# An antibody Fv against a Comamonadaceae thioredoxin

The binder covers a surface of this thioredoxin made up of an acidic loop, a second loop carrying an aspartate and a tryptophan, an adjoining helix and the edge of a strand. All structures and binding outcomes described here come from computational prediction, not from experiment.

Target sequence: MSSNPSEASVLQVVCLCADWCHNCRAYQPLFESLQRQFDGAARFAWIDIEDESEVLADIEVENFPTLLLMRGPTPLFLGPVTPQPGVLVQLVQTALDGRLPALTAAAECALAVRVHDHLAQLQN

Starting design: VH: EVQLVESGGGLVQPGGSLRLSCAASGFTSNRKTFHWVRQAPGKGLEWVASIYLGRDVKSYADSVKGRFTISADTSKNTAYLQMNSLRAEDTAVYYCARRGPGSPPRGFDYWGQGTLVTVSS VL: DIQMTQSPSSLSASVGDRVTITCRASQSVYFRFAWYQQKPGKAPKLLIYSYSNLHSGVPSRFSGSRSGTDFTLTISSLQPEDFATYYCQQSFYADKILYTFGQGTKVEIK

Structure prediction before any mutation:
């Protein structure tokens, strides 16, 4: 029915990665650290694009790791990242502060909707 | 119902070859990974090989590298394990496995029933 | 490469006992760690993923924890259906794709 406004406002930080990617495997310690640092402020999710490839159906993600930041089905950031703690902390904080404008490209919006629905199904 | 069904096991002489199949059903067509895990009689689990079809990446345990080849046919939702130069120590039940969807990353949620390979003279 | 060492190799216990199984990784595997249960003649079943998350349908008497490279599976009150062999598994190893299982811990009825 209607969504809960407080649930719709929760920032989700999603890593798109694959087991075969060395940089993804090396990134995991940083992602775990970010999750601890922002516990209670943002939700963190890790999606393996080989196991859950249906979520990428209409977007080409060529570089990994790639982060997707979103509030509900609304994307705020989509792009490859380097494993630099300071850059990632600043990005998440900027999103939490409401200083990342919504992305409007159709493919990015569709990806965020699919990721949002996918993660919601996992919680049921 | 989500299923993995292995087939192709049997008795083979040392130095021989055998091809195993793992048919997946009930999964989404976009799932692109398969894993093989074996268990020798009375022993523990040993990972053998994995395939990631999205980027056509294959990985093997050192014990089978150069002798085993993993492949898959997405149109049939089936993975294969070609086993060449078989040795007595390759005698095992071979399981096909897949990870389920999820965050944080899952272990192997889905397993087939296994198929027995016996290598003896 | 990475070694996963389980302790003990076997144990005998009674229904109702608290059972603890330990798995030590030779290097950090962070959250890429799982526990499996296997009964004779059956495929393994996933119990715990990401070292502490219960897989769907797993009874709450099972729990997992981590302290550095030491991982623990606990069964708070052993039930008849819990007599089985338990395996730990890592899936992290950053140098290459590698999945490593521990050697197993057999839990037997006393």
């Amino acid at each position: 029915m209607s969504s809960n406004p407080s649930e719709a406002s929760v920032l989700q930080v999603v890593c798109l990665c694959a087991d075969w990617c060395h940089n993804c495997r090396a990134y995991q310690p940083l992602f775990e650290s970010l999750q601890r640092q922002f516990d209670g402020a943002a939700r963190f999710a890790w999606i393996d694009i080989e196991d859950e490839s249906e979520v990428l159906a209409d977007i080409e993600v060529e570089n990994f790791p790639t982060l997707l930041l979103m509030r509900g089905p609304t994307p705020l950031f989509l792009g490859p990242v380097t494993p630099q703690p300071g850059v990632l902390v600043q990005l998440v904080q900027t999103a939490l502060d409401g200083r990342l404008p919504a992305l409007t490209a159709a493919a990015e919006c569709a990806l965020a909707v699919r990721v949002h629905d996918h993660l919601a199904q996992l919680q049921n | 119902e989500v299923q993995l069904v292995e087939s192709g096991g049997g008795l083979v002489q040392p130095g021989g070859s055998l091809r195993l199949s793992c048919a997946a059903s009930g999964f989404t067509s976009n799932r692109k990974t398969f894993h093989w895990v074996r268990q020798a009689p009375g022993k523990g689990l040993e990972w053998v090989a994995s395939i990631y079809l999205g980027r056509d990446v294959k990985s093997y345990a050192d014990s089978v590298k150069g002798r085993f080849t993993i492949s898959a046919d997405t149109s049939k939702n089936t993975a294969y394990l070609q086993m060449n130069s078989l040795r007595a120590e390759d005698t095992a039940v071979y399981y096909c496995a897949r990870r389920g969807p999820g965050s944080p990353p899952r272990g192997f949620d889905y397993w087939g029933q296994g198929t027995l390979v016996t290598v003896s003279s | 490469d990475i070694q996963m060492t389980q302790s003990p190799s076997s144990l005998s216990a009674s229904v109702g006992d608290r059972v603890t199984i330990t798995c030590r990784a030779s290097q950090s595997v962070y959250f890429r760690f799982a526990w499996y249960q296997q009964k004779p003649g059956k495929a393994p079943k996933l119990l715990i993923y990401s070292y502490s998350n219960l897989h769907s349908g797993v009874p709450s008497r099972f729990s997992g924890s981590r302290s550095g490279t030491d991982f623990t599976l606990t069964i708070s009150s052993l039930q008849p259906e819990d007599f089985a062999t338990y395996y730990c598994q890592q899936s992290f190893y950053a140098d290459k794709i590698l999945y490593t299982f521990g050697q197993g811990t057999k839990v037997e009825i006393k």

Numbering runs sequentially along each chain and follows no antibody convention. At the outset, the heavy chain lies along target E50 to E54 and reaches target W46. The light chain covers the target helix from H22 to E32, and both chains meet over target D19 and W20. Each candidate is built from, and compared with, the best design so far, called the working design.

## CDR-H3 and the strand edge

The heavy-chain D109A mutation is predicted to spare affinity for the target. Neither side chain at this CDR-H3 position makes a steady target contact, which probably explains the tolerance. Heavy-chain P101 loses its contact with target E52 at no evident cost. The working design stays as it is.

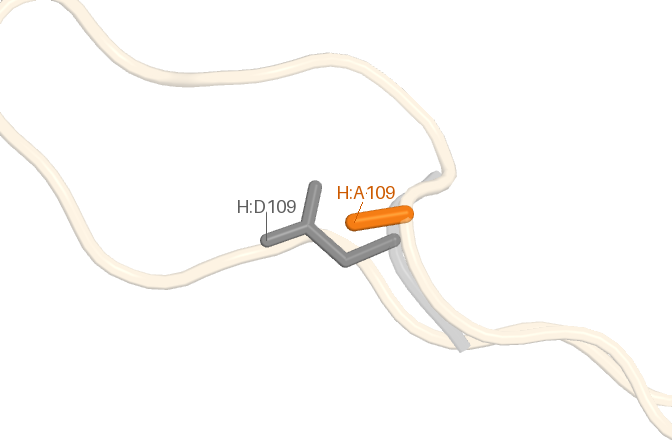
Heavy-chain D109A, with no target residue near enough to draw; close-ups show the old side chain in gray, the new one in orange and target residues in blue. Dashes in these pictures mark polar contacts in a single prediction; the text goes by what most predictions agree on, which may be fewer bonds.

Once heavy-chain P104N is made, the modelled interaction is strengthened. The proline has no steady target contact, and the asparagine only grazes target Q35, F44 and W46. Next door, however, heavy-chain S103 now pairs with target W46 backbone to backbone, suggesting that removing the rigid proline lets CDR-H3 settle against the strand. Heavy-chain Y52 also gains a hydrogen bond to target D19, and light-chain F31 meets target F31. P104N is carried forward.

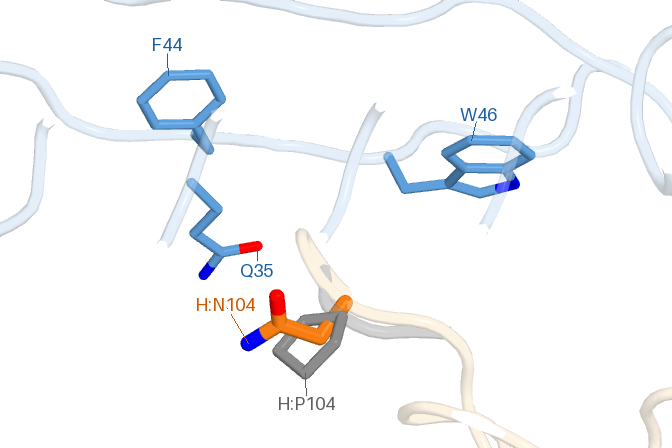
Heavy-chain P104N with target Q35, F44 and W46.

## The aspartate–tryptophan pair and the acidic loop

With light-chain I97Y, predicted binding weakens. The CDR-L3 isoleucine rests against target D19 and W20, whereas the tyrosine finds no lasting contact. Heavy-chain K32 also loses its backbone pairing with target E50. The aromatic ring appears to fit this junction between the chains less well than a compact branched side chain, and I97 is retained.

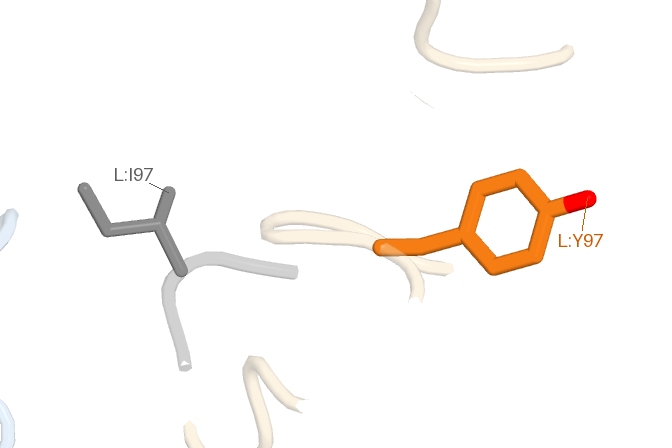
Light-chain I97Y, with the old binder superposed on the new pose and no target residue close enough to draw.

Heavy-chain K32Y renders the binder far less sticky toward the target in the model. Both residues in CDR-H1 pair with the backbone of target E50 and lie against target S53, but only lysine also packs against E50. That small difference hardly explains so large a drop, although losing a positive charge beside an acidic loop may contribute. The lysine stays.

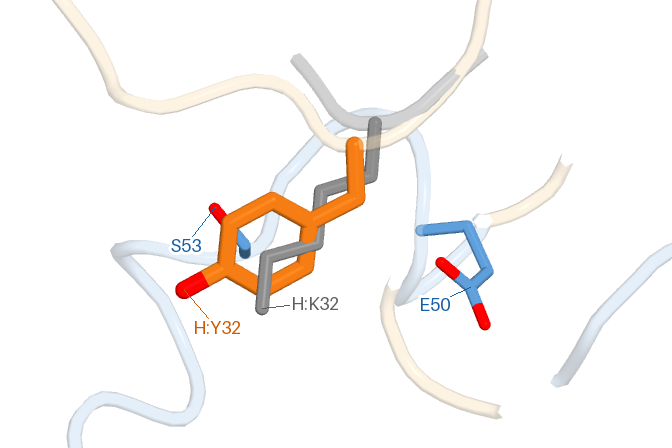
Heavy-chain K32Y with target E50 and S53.

In the light-chain R32S variant, the computed bond with the target is weaker than in the working design. The CDR-L1 arginine forms a salt bridge with target D19 and leans on target Q28, while serine offers only a hydrogen bond to Q28. A short, neutral side chain presumably cannot make up for the lost charge pair, and the mutation is dropped.

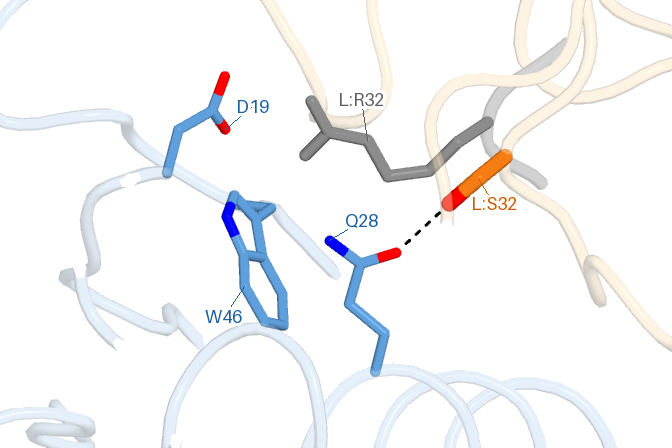
Light-chain R32S with target D19, Q28 and W46.

In terms of predicted binding, heavy-chain S29Y/R31D/Y52T/G102S makes the binder far inferior to the working design. No reliable pose emerges, so only the old contacts can be described. Heavy-chain R31 bonds to the backbone of target D51 and forms a salt bridge with E52, and heavy-chain Y52 covers target D19, W20 and E50. Heavy-chain G102 bonds through its backbone to target E52, and heavy-chain S29 skims target E54. Placing an aspartate beside the acidic loop and removing an aromatic ring are both plausible costs, but neither is isolated. The set is discarded.

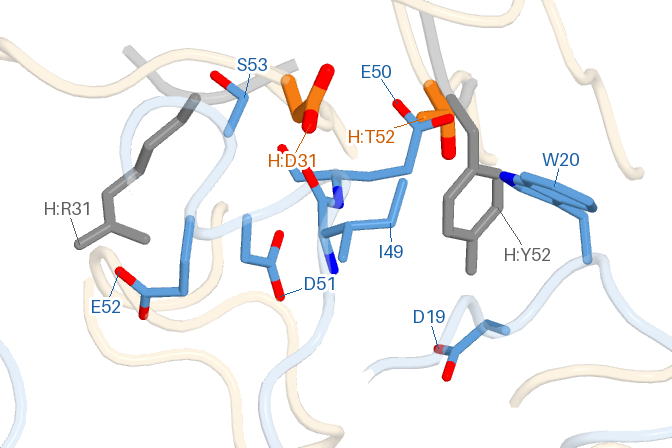
Heavy-chain Y52T and R31D, with the variant superposed on the earlier pose near target D19, W20 and I49 to S53.

The light-chain I97G mutation is expected to compromise affinity severely. Glycine has no side chain to lay against target D19 and W20, and the backbone hydrogen bond to target R25 passes from light-chain Y93 to F92, hinting that CDR-L3 shifts. Since both a larger and a smaller residue lose the isoleucine's contacts, shape seems to matter here. I97 remains.

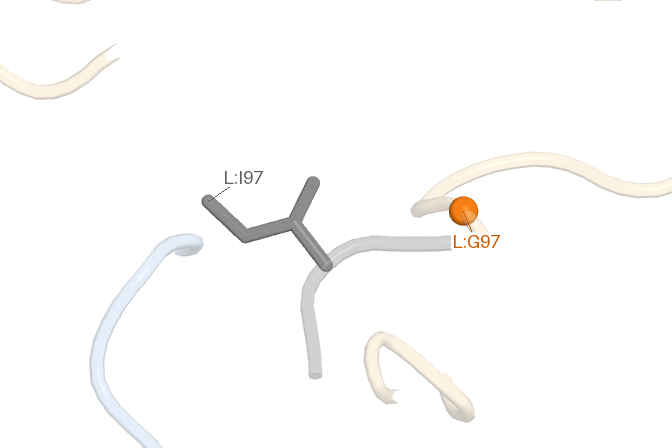
Light-chain I97G, with the old binder overlaid on the new pose and no target residue within drawing range.

Once heavy-chain N30S/R31Y/R99K and light-chain I97Y are made together, the predicted interaction is badly undermined. The model cannot place this candidate with confidence. In the working design, heavy-chain R99 forms salt bridges with target D19, D48 and D51, a cluster that lysine may span less well than arginine's broad guanidinium group. The other mutations alter heavy-chain N30 at target S53, remove the charge of heavy-chain R31 and repeat a light-chain change already unfavorable alone. The loss cannot be apportioned, and none is kept.

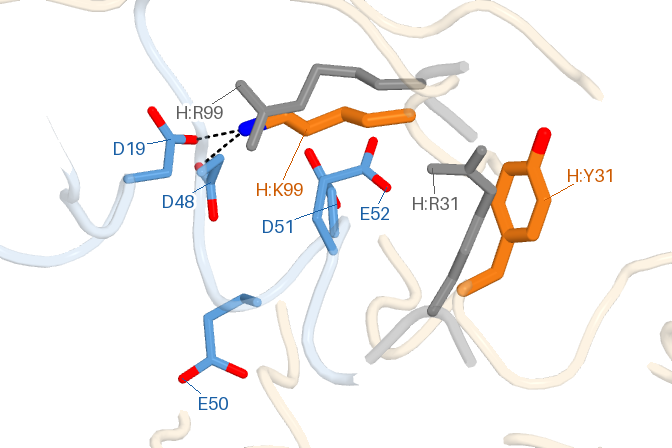
Heavy-chain R99K and R31Y with target D19, D48, E50, D51 and E52.

With heavy-chain T33S/N104Q and light-chain R32Y/F92W, modelled binding weakens sharply. Again the pose is too uncertain to read. Before mutation, heavy-chain T33 lies against target E50 and hydrogen-bonds to D51, heavy-chain N104 grazes the strand, and light-chain F92 rests on target R25, Q28 and P29. Tyrosine at light-chain 32, like serine, cannot form the salt bridge with target D19, though this may be only part of the cause. The working design is unchanged.

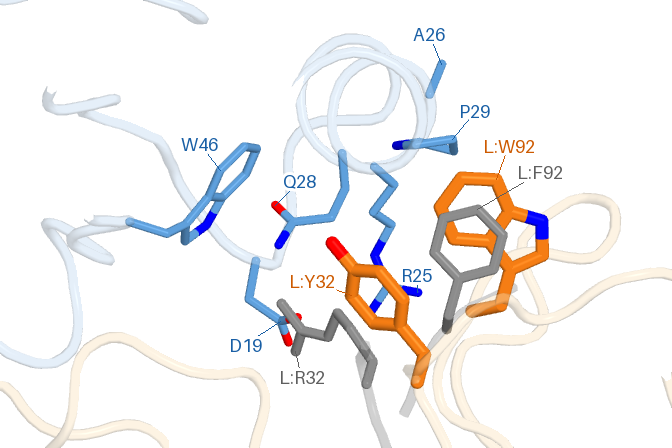
Light-chain F92W and R32Y with target D19, R25, A26, Q28, P29 and W46.

Heavy-chain R55V is predicted to render the binder less sticky toward the target. Valine preserves this CDR-H2 position's contact with target W20, but the hydrogen bond from its backbone to target E50 disappears. Because valine still has the same backbone atoms, a small loop shift may be responsible, perhaps compounded by the missing positive charge. R55 is retained.

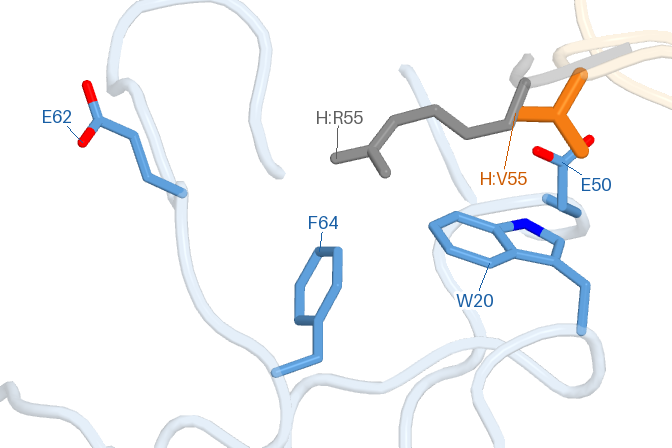
Heavy-chain R55V with target W20, E50, E62 and F64.

## CDR-L3 and the helix

In the light-chain A94I variant, the predicted bond with the target is stronger than in the working design. Alanine hydrogen-bonds through its backbone to target H22 and R25. Isoleucine gives up the H22 bond but keeps that to R25, and its side chain now lies across R25 and A26. The added nonpolar contact with the helix probably outweighs the lost bond. A94I joins the working design.

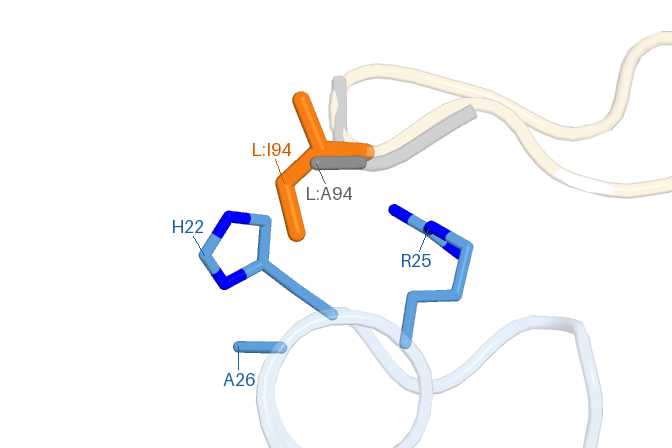
Light-chain A94I with target H22, R25 and A26.

In terms of binding, heavy-chain N104G with light-chain Y93F/D95L/I97N is computed to be far inferior to the working design. The glycine pairs with the backbone of target W46, but CDR-L3 loosens. Light-chain F93 lacks the tyrosine's backbone bond to target R25, L95 loses the aspartate's slight touch on that residue, and N97 leaves target D19 and W20. The last change echoes the other substitutions of I97, without being isolated here. The candidate is set aside.

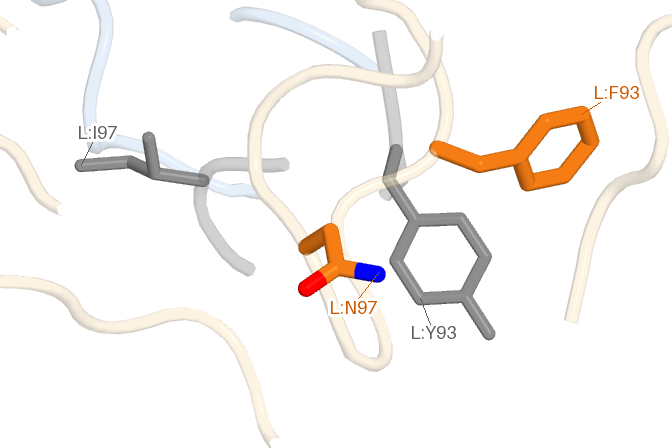
Light-chain I97N and Y93F, with the old binder placed on the new pose and no target residue near enough to show.

## The heavy-chain loops and the C-terminal helix

The heavy-chain S103Y mutation leaves predicted affinity about the same. Serine contacts target A45 and pairs with the W46 backbone. Tyrosine keeps both, hydrogen-bonds to target Q12, R43 and the L119 backbone, and lies against R43, L119, L122 and Q123. Heavy-chain G102 meanwhile loses its bond to target E52, which may offset the gain. A wider footprint does not by itself improve the prediction, and the mutation is not adopted from this candidate.

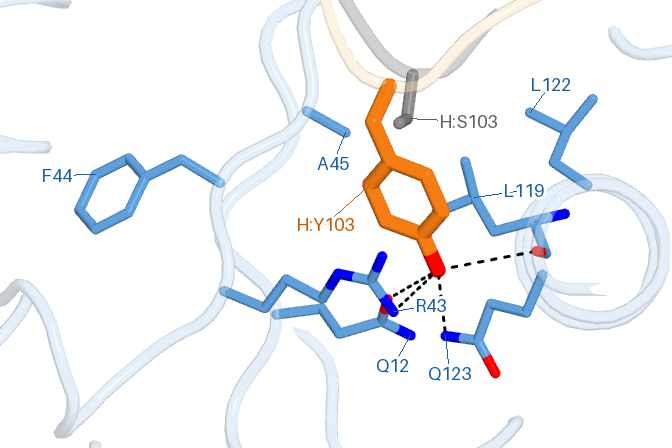
Heavy-chain S103Y with target Q12, R43, F44, A45, L119, L122 and Q123.

Once heavy-chain R31K/Y52F/P101S/S103Y is made, the computed interaction is strengthened. Heavy-chain K31 keeps the arginine's bond to the backbone of target D51 and adds a salt bridge with E52. Heavy-chain F52 covers target D19, W20 and E50 as tyrosine does. Heavy-chain S101 trades the proline's contact with target L122 for a hydrogen bond to E52, while heavy-chain Y103 again reaches the C-terminal helix. Heavy-chain N30 also gains bonds to target S53 and E54, and heavy-chain N104 to target Q35.

Since S103Y alone is neutral, the gain probably depends on its companions, perhaps because they engage target E52 as heavy-chain G102 lets go. No single mutation can be credited, and all are carried forward.

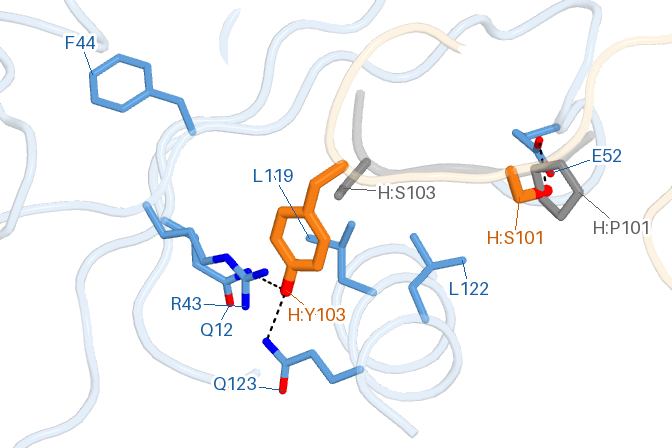
Heavy-chain S103Y and P101S with target Q12, R43, F44, E52, L119, L122 and Q123.

## CDR-H1 and CDR-L1 at the rim

With heavy-chain S29F, predicted binding weakens greatly. Serine sits lightly beside target D51, E52 and E54, whereas phenylalanine lies against target H118. Heavy-chain N30 loses its bond to target E54, heavy-chain Y103 its contact with target L122, and heavy-chain N104 its bond to target Q35. The bulky ring seems to unsettle both CDR-H1 and CDR-H3, so the serine stays.

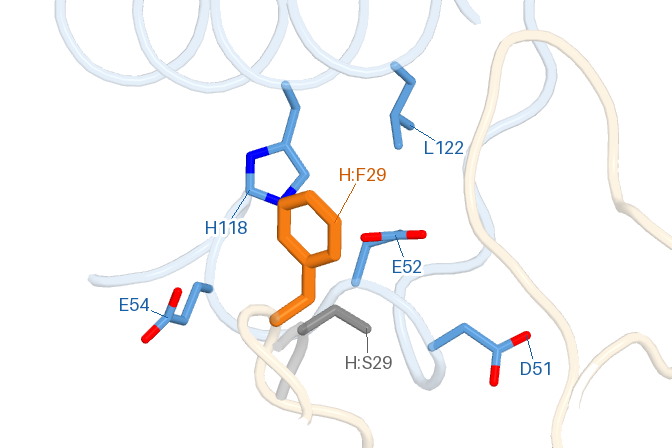
Heavy-chain S29F with target D51, E52, E54, H118 and L122.

Light-chain Y30N renders the modelled binder no more or less sticky toward the target. Tyrosine rests on target P29, which asparagine only brushes, suggesting that this contact contributes little. Elsewhere, light-chain I94 gains a backbone bond to target H22, while hydrogen bonds to target Q28 and Q123 lapse. The working design keeps Y30.

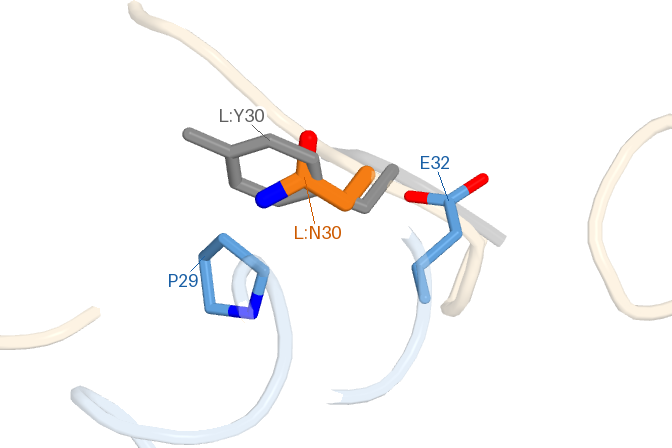
Light-chain Y30N with target P29 and E32.

## The assembled interface

The best design overall carries heavy-chain R31K/Y52F/P101S/S103Y/P104N and light-chain A94I. It is predicted to bind far better than the starting design, and its interface is modelled with confidence.

Final design: VH: EVQLVESGGGLVQPGGSLRLSCAASGFTSNKKTFHWVRQAPGKGLEWVASIFLGRDVKSYADSVKGRFTISADTSKNTAYLQMNSLRAEDTAVYYCARRGSGYNPRGFDYWGQGTLVTVSS VL: DIQMTQSPSSLSASVGDRVTITCRASQSVYFRFAWYQQKPGKAPKLLIYSYSNLHSGVPSRFSGSRSGTDFTLTISSLQPEDFATYYCQQSFYIDKILYTFGQGTKVEIK

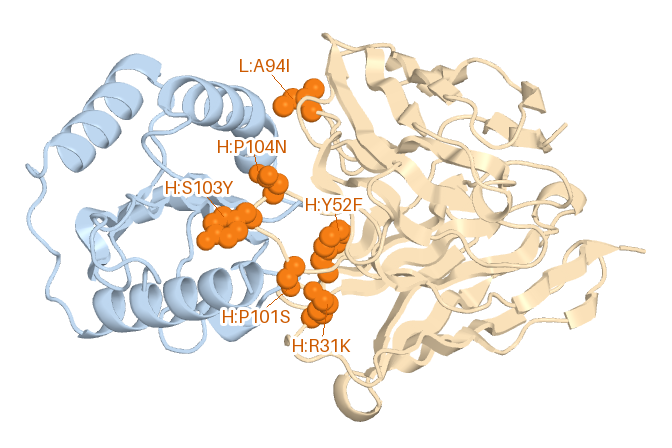
The final complex, with the target in pale blue, the binder in pale orange and side chains that differ from the start as orange spheres.

## What this target wants from a binder

The predictions favor positive charge facing target D19, D48 and the acidic loop. Heavy-chain K32 and R55 and light-chain R32 each fare worse when replaced alone by a neutral residue. Heavy-chain R99 and a basic residue at heavy-chain 31 also supply salt bridges, although neither is tested in isolation.

Over target D19 and W20, the models favor isoleucine at light-chain 97 and accept tyrosine or phenylalanine at heavy-chain 52. Target R25 and A26 suit a branched hydrophobic residue at light-chain 94. Along target W46, asparagine is preferred to proline at heavy-chain 104, and tyrosine at heavy-chain 103 is part of a gain only in combination, in a set that also bonds to target E52.

Heavy-chain 109 and light-chain 30 tolerate the changes tried. The predictions argue against a bulky ring at heavy-chain 29, against tyrosine or glycine at light-chain 97, and against stripping positive charge from residues that face this acidic surface.